Researcher: The target is a DUF4936 family protein from Undibacterium, possibly just one domain of it: MDCYIYYKAPEASSRQVQVCVQRLFRYLLDHHAVMNNAPLQMPILQRRPESEHGVQTWMEVYRNIPENFAHLAQDAAIASGIIEFLVGDRRLEYFIDADGN

The starting minibinder is: QNYKVKVTGSNGKEVDVDVAIEEVEDLLPDEQFIMIEIEDIFAFMFIKPGESFDVEIELPDGSIASLTIELKGDILIITDANGKETEIPLPNQ

Backbone model:
């Protein structure tokens, strides 16, 4: 099961968002028992190329996540300091592989 | 330290990969922080000597950039899906 997390942030805050995501990923690694259910898989941060009215859309991609991931991801986001840079909410979507694995 | 590496994606076309070795907060001993950027897609990893990570990135055109990132001693090795290796010697341990 994969998880995608979407949010918007001002373009002027692009560097701060990247720094916060570095902290967010460190937090997840420090709580690695949640991330150790699968082979080493690095989370991906994507920034959409289009920006609208000085606001960019970001997406975090997590593969093969454990059942309690949403709670851990929210704790990591709070600890990272990223919440203060967001326009609106962090949205979380789950996807299951076509093969059901 | 920033490096530009060319890798071949799943559609046979070369893509530019920006690789950065950066100092970040809370690094463990012998740990390196590696940032990989392909067309505004970033992969962040904390890697120690002897570790290897597989990274698969779906590009905007629907093709897949598949990479293996390995740290052997002080050398970062990036291997694309065709087995092409690019070696990046790291300046510090």
């Amino acid at each position: 099961m994969d998880c995608y997390i979407y949010y918007k942030a001002p373009e002027a805050s692009s560097r701060q968002v990247q720094v916060c995501v570095q902290r967010l990923f460190r937090y997840l690694l420090d709580h690695h028992a949640v991330m150790n259910n699968a082979p080493l898989q690095m989370p991906i941060l994507q920034r959409r190329p289009e920006s609208e009215h000085g606001v960019q859309t970001w997406m975090e991609v997590y593969r093969n996540i454990p059942e309690n991931f949403a709670h851990l991801a929210q704790d990591a986001a709070i600890a990272s300091g990223i919440i203060e840079f967001l326009v609106g909410d962090r949205r979380l979507e789950y996807f299951i592989d076509a093969d059901g694995n | 330290q920033n490096y530009k590496v060319k890798v071949t994606g799943s559609n046979g076309k070369e893509v530019d990969v920006d690789v950065a070795i950066e100092e970040v907060e809370d690094l463990l001993p012998d740990e390196q922080f590696i940032m990989i950027e392909i067309e505004d897609i970033f992969a962040f990893m904390f890697i120690k000597p002897g570790e290897s990570f597989d990274v698969e990135i779906e590009l905007p055109d629907g093709s897949i950039a598949s990479l293996t990132i390995e740290l052997k001693g002080d050398i970062l090795i990036i291997t694309d899906a065709n087995g092409k290796e690019t070696e990046i010697p790291l300046p510090n341990q």

Modeller: Every structure and effect described here comes from a computed prediction of the interface, not from measurement.

Researcher: What does E22I+D40L+I41V+I57R do to the binder? Its loop residue D40 lies against target R47, forming a salt bridge and a backbone hydrogen bond. I41 rests on target Q46, while E22 and I57 graze target Q22 and I44.

Modeller: This design is predicted to bind far more weakly, with no reliable pose. Leucine cannot pair with arginine's charge, a plausible cost, but any of the swaps could contribute.

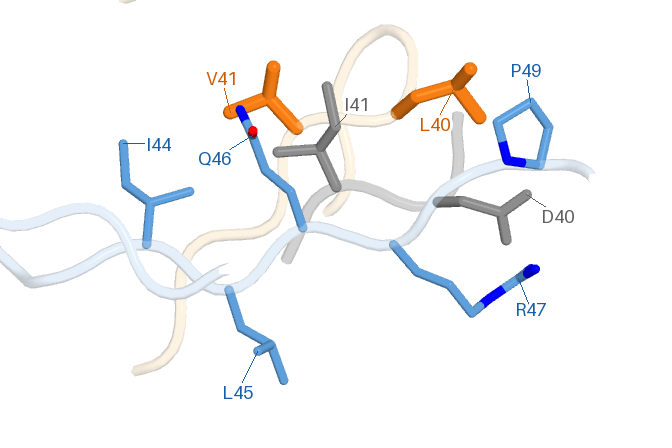
D40L and I41V near target I44 to R47 and P49, with old side chains gray, new ones orange and target residues blue. Dashes in these pictures mark polar contacts in a single prediction; the text goes by what most predictions agree on, which may be fewer bonds.

Researcher: And D40S+I57Y, at the same R47 partner and the light contact with target I44?

Modeller: The modelled interface deteriorates, and the placement is uncertain. Serine is polar but uncharged, so the missing salt bridge is again a suspect, although position 57 changes both times too.

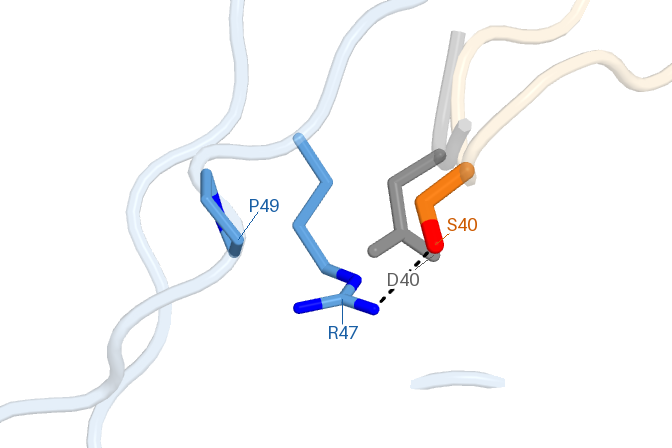
D40S beside target R47 and P49.

Researcher: Next is E37W+F44W. Binder E37 brushes target R47, and F44, on the fourth strand, sits against target V21, Q22, F25 and L45.

Modeller: Predicted binding is much weaker, and no dependable pose emerges. Tryptophan may be too large for the patch that F44 fills, though its effect can't be separated from E37W.

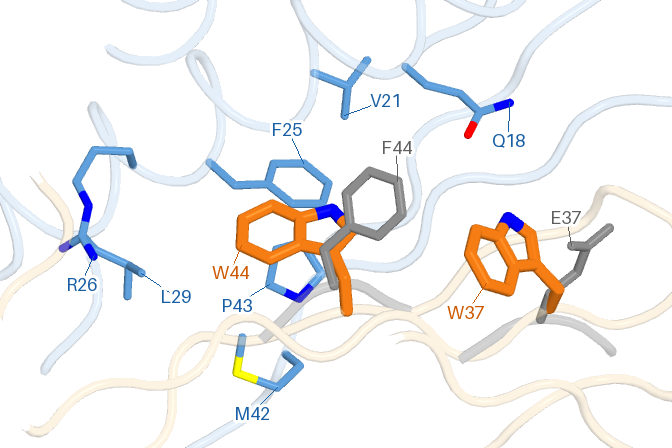
F44W and E37W overlaid on the parent's pose, with target residues including V21 and F25.

Researcher: What about F46Q+S52P? Binder F46 leans on R26 and L29 of the target helix, and S52 has no lasting contact.

Modeller: The modelled interaction gets much weaker, leaving no trustworthy arrangement. A polar amide may suit target L29 poorly, or proline may disturb the binder's fifth strand.

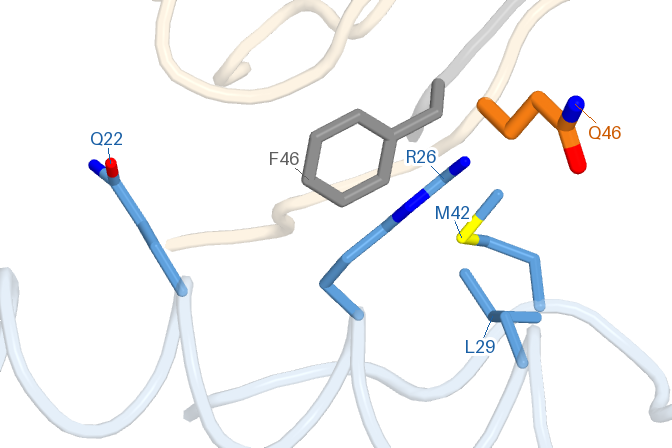
F46Q near target Q22, R26, L29 and M42.

Researcher: How does F53E+V55L fare? Both are on that fifth strand, where F53 meets target M42 and V55 makes no regular contact.

Modeller: It is predicted to bind far more tightly and becomes the parent. E53 still lies against M42, and L55 just reaches it. Elsewhere, binder D26 gains a hydrogen bond involving backbone with target R26, and D40 meets target P49. Leucine's extra reach may help, but these contacts don't fully explain so large a gain.

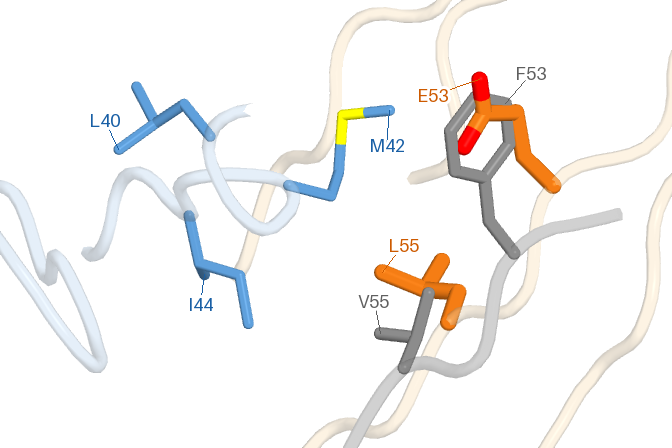
F53E and V55L near target L40, M42 and I44.

Researcher: Now L28T+F44M. Binder L28 skims target R26, and F44 covers the patch around target F25.

Modeller: The modelled interface deteriorates sharply. The pose shifts: M44 touches target Q18, V21 and L45, with a backbone hydrogen bond to L45, but misses Q22 and F25. T28 has no lasting contact, and D40 loses target R47, whose backbone now pairs with binder F42. The ring at 44 may help keep the strand in register.

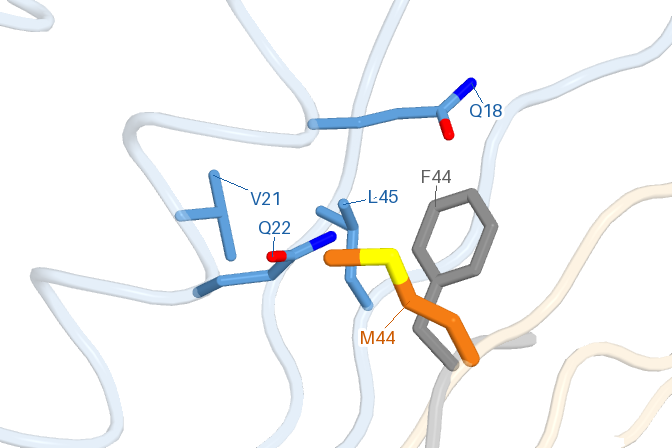
F44M near target Q18, V21, Q22 and L45, with the old binder laid onto the new pose.

Researcher: What happens with F33L+M35K+K72D+T86S? On the binder's third strand, F33 rests on target Q22 and M35 grazes target Q18. The other two have no regular target contact.

Modeller: These swaps are predicted to strengthen binding, and all carry forward. L33 keeps the Q22 contact, and K35 hydrogen-bonds to Q18, despite the like charge of target R15 nearby. Binder F42 gains target W58, while V24 loosens from Q22. The new hydrogen bond could be the benefit, but no swap is isolated.

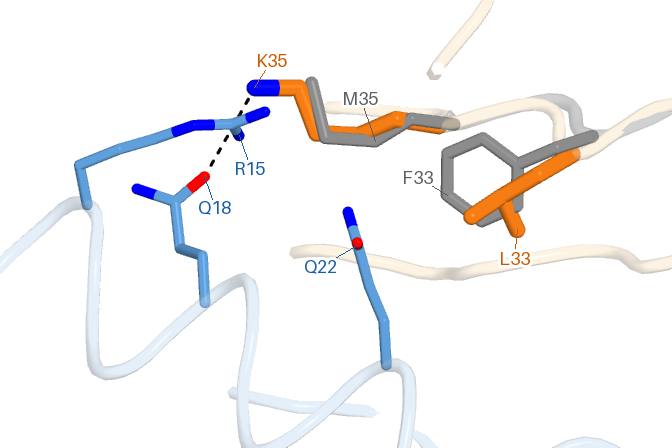
M35K and F33L near target R15, Q18 and Q22.

Researcher: Take M45I+F46P. Binder M45 contacts target M42, and F46 lies on target R26 and L29.

Modeller: The modelled interaction gets stronger, making this the parent. I45 and P46 keep those same partners. Binder L55 settles against M42, and F44 gains target Q18 while giving up V21 and L45. Isoleucine favors strands, and proline offers a compact nonpolar surface, so together they may fit this edge better.

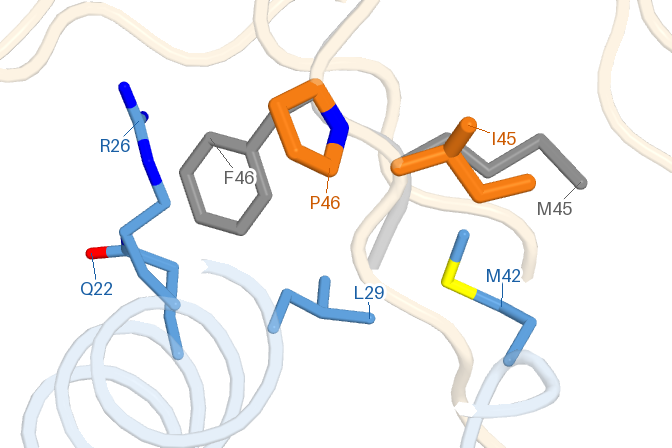
F46P and M45I near target Q22, R26, L29 and M42.

Researcher: What of K35E+F42E? Binder K35 hydrogen-bonds to target Q18. F42 nestles among target Q18, L45, R47 and W58, and bonds to the L45 backbone.

Modeller: Binding is predicted to weaken greatly. In a shifted pose, E42 takes over target R47 with a salt bridge and backbone hydrogen bond, displacing D40. E35 has no stable partner, and L33 leaves target Q22. A new charge pair apparently cannot make up for the lost aromatic packing and Q18 bond.

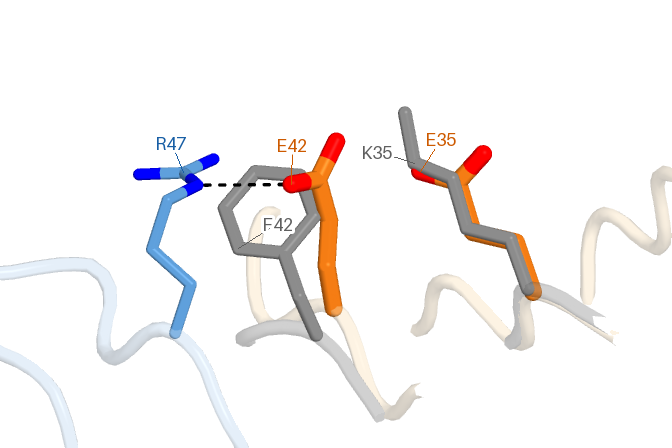
F42E and K35E with target R47, the old binder laid onto the new pose.

Researcher: Consider E31A+A43M+E53K+A81E. Binder E31 forms a salt bridge with target R26, A43 grazes target P43, E53 contacts target M42, and A81 has no steady partner.

Modeller: The design is predicted to bind much more weakly and has no convincing pose. Alanine cannot form the salt bridge, and methionine might crowd the paired strands, but the cause stays open.

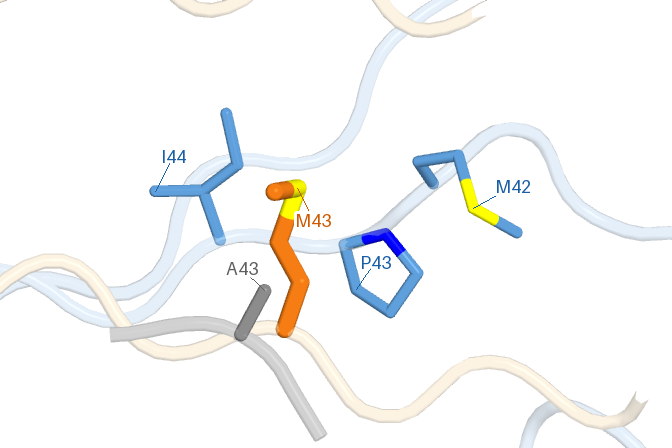
A43M beside target M42, P43 and I44.

Researcher: And E31L+K35H, replacing the partners of target R26 and Q18?

Modeller: Here the modelled interface deteriorates severely. The binder shifts, L31 holds no contact, and H35 only brushes target Q22. Binder L33 loses Q22, and D40 loses its backbone bond to target R47. The two original polar contacts may help position the binder along the helix.

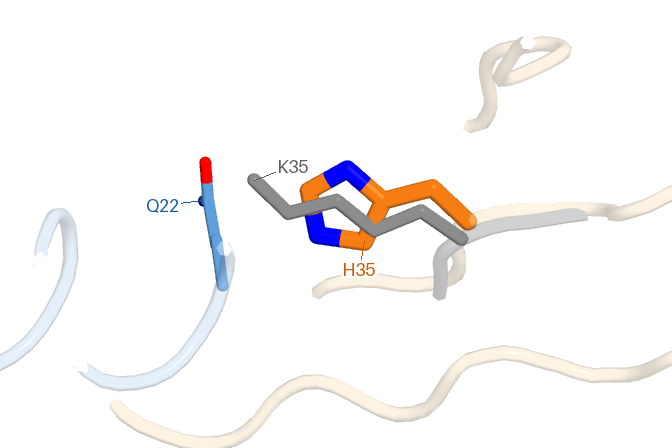
K35H near target Q22, with the old binder laid onto the new pose.

Researcher: What comes of E39Q+I57F+P60A+T68K? Of these binder residues, only I57 reaches the target, lightly, at I44.

Modeller: Predicted binding falls a long way. F57 still only grazes I44. Binder E56 gains a salt bridge with target R63, while P46 loses target R26 and L55 loses target M42. The swapped residues' own contacts don't explain the drop.

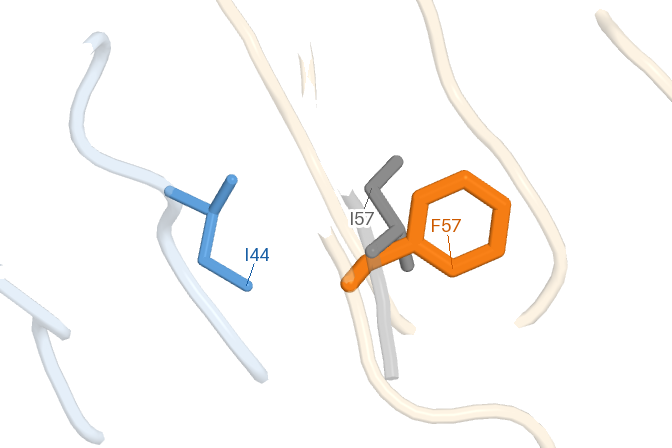
I57F beside target I44.

Researcher: How about E22S+V24I? Binder E22 now has no regular contact, and V24 just skims target Q22.

Modeller: The modelled interaction becomes far weaker, without a credible pose. Such sparse contacts offer no explanation, though the binder's own loop shape might be affected.

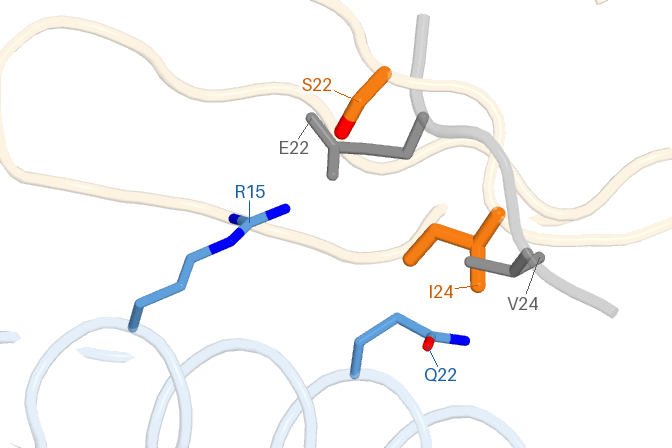
V24I and E22S overlaid on the parent's pose, with target R15 and Q22.

Researcher: Next, L33A+L55R. Binder L33 rests on target Q22, and L55 on target M42 and I44.

Modeller: This pair is predicted to weaken binding considerably. A33 hardly reaches Q22, and R55 keeps M42 but not I44. Binder I45 also loses M42, and P46 loses target R26 and L29. Shrinking one leucine and putting a charge in place of the other probably loosens the nonpolar packing.

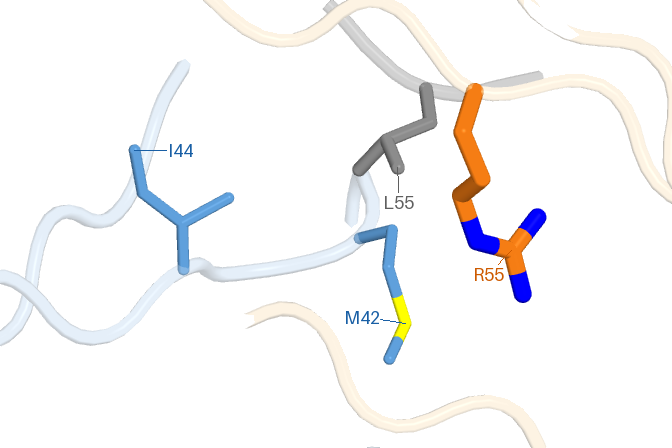
L55R near target M42 and I44.

Researcher: What does D26N+E31R+F44M+E53A give? Binder D26 grazes target R26, and E31 pairs with its charge. F44 contacts target Q18, Q22 and F25, and E53 contacts target M42.

Modeller: Much weaker predicted binding, with no settled placement. Arginine at 31 would be expected to repel target R26, and the ring at 44 is gone too, so several causes are possible.

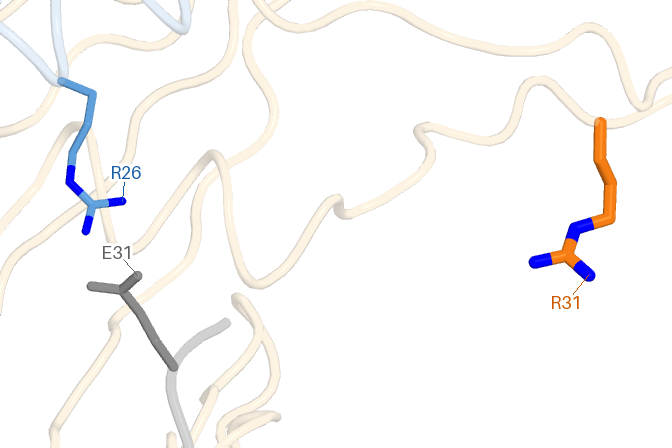
E31R overlaid on the parent's pose, with target R26.

Researcher: And E22D+F44T+I45Y+P46Q? Binder E22 has no steady partner, while F44, I45 and P46 cover the target helix from Q18 to L29, along with target M42.

Modeller: The modelled interface deteriorates greatly, and the pose is unreliable. Making this nonpolar stretch more polar probably costs packing. Glutamine at 46 has now appeared in two weaker designs, though never alone.

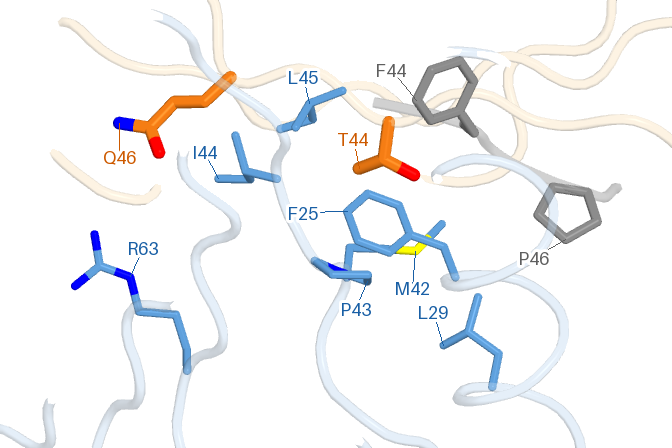
F44T and P46Q with target residues including F25, L29, M42 and L45.

Researcher: What about E31A+I45R, at the salt bridge to target R26 and the contact with target M42?

Modeller: It is predicted to bind far more weakly, with no clear docking position. Losing the acid and placing a charge beside methionine could both hurt.

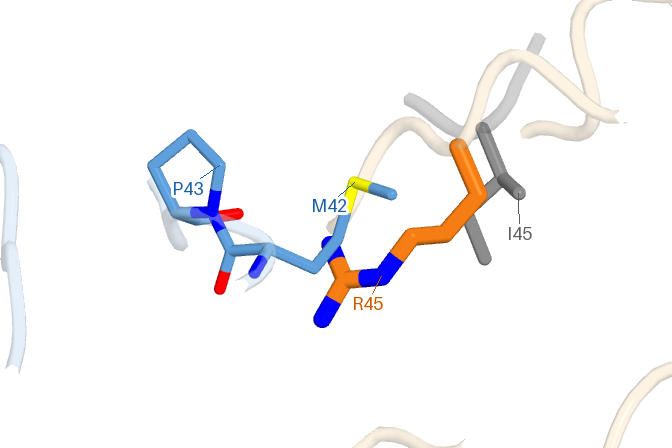
I45R overlaid on the parent's pose, with target M42 and P43.

Researcher: Then E31V+L33V, where the parent meets target R26 and Q22?

Modeller: The modelled interaction weakens drastically, and the binder's position is undetermined. Valine has no charge to offer R26, and may be too short at 33 to reach Q22.

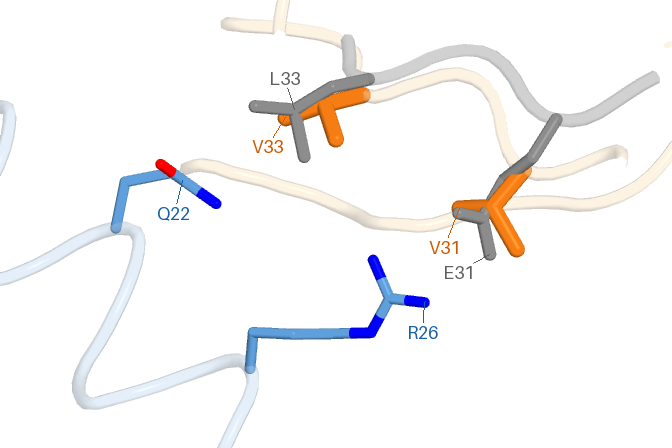
L33V and E31V overlaid on the parent's pose, with target Q22 and R26.

Researcher: How does E31D+E56Y do? Binder E31 bridges to target R26, and E56 brushes target I44.

Modeller: These swaps are predicted to weaken binding heavily, leaving no dependable pose. Aspartate keeps the charge but is shorter, so reach may matter at 31, unless Y56 is responsible.

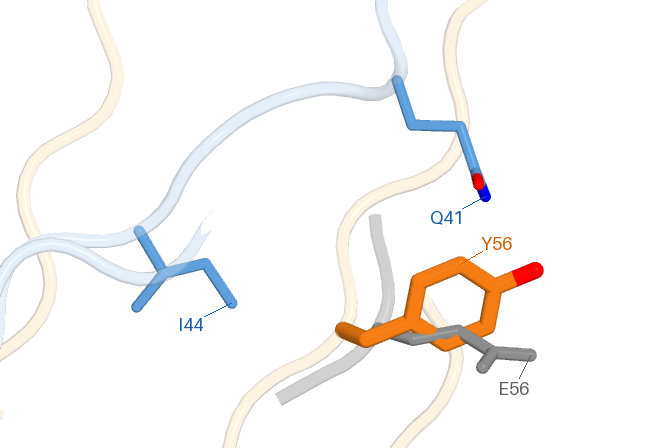
E56Y near target Q41 and I44.

Researcher: Which design is best overall?

Modeller: The one combining F53E+V55L, F33L+M35K+K72D+T86S and M45I+F46P. It has a confidently modelled interface and is predicted to bind far more tightly than the start. Its sequence is: QNYKVKVTGSNGKEVDVDVAIEEVEDLLPDEQLIKIEIEDIFAFIPIKPGESEDLEIELPDGSIASLTIELDGDILIITDANGKESEIPLPNQ

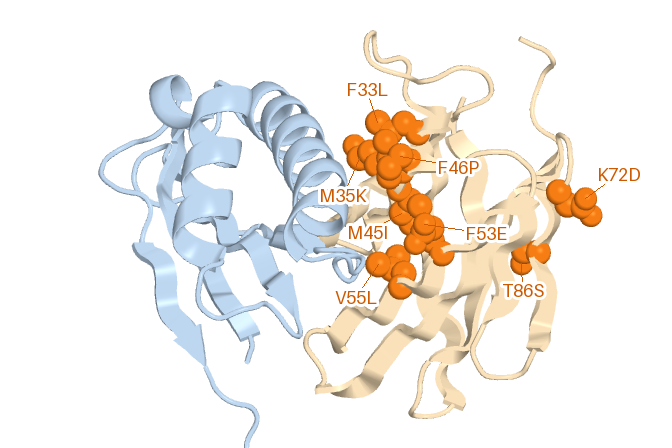
The final complex, with the target pale blue, the binder pale orange and side chains differing from the start as orange spheres.

Researcher: So what does this target want from a binder?

Modeller: The predictions favor a strand running along target L45 to R47, held by backbone hydrogen bonds from binder positions 40 and 42. They favor phenylalanine at 42, against target L45 and W58, and at 44, against target F25. Nonpolar I45 and L55 suit target M42, L33 suits target Q22, and compact P46 fits target L29. Around that core, they favor aspartate at 40 for target R47, glutamate at 31 for target R26, and lysine at 35 for target Q18.

They disfavor removing either acid or shortening E31, replacing either phenylalanine, shrinking L33, and putting arginine at 45 or 55. Every design changes several residues together, so each preference is an inference, and even swaps with little target contact can accompany a large predicted loss.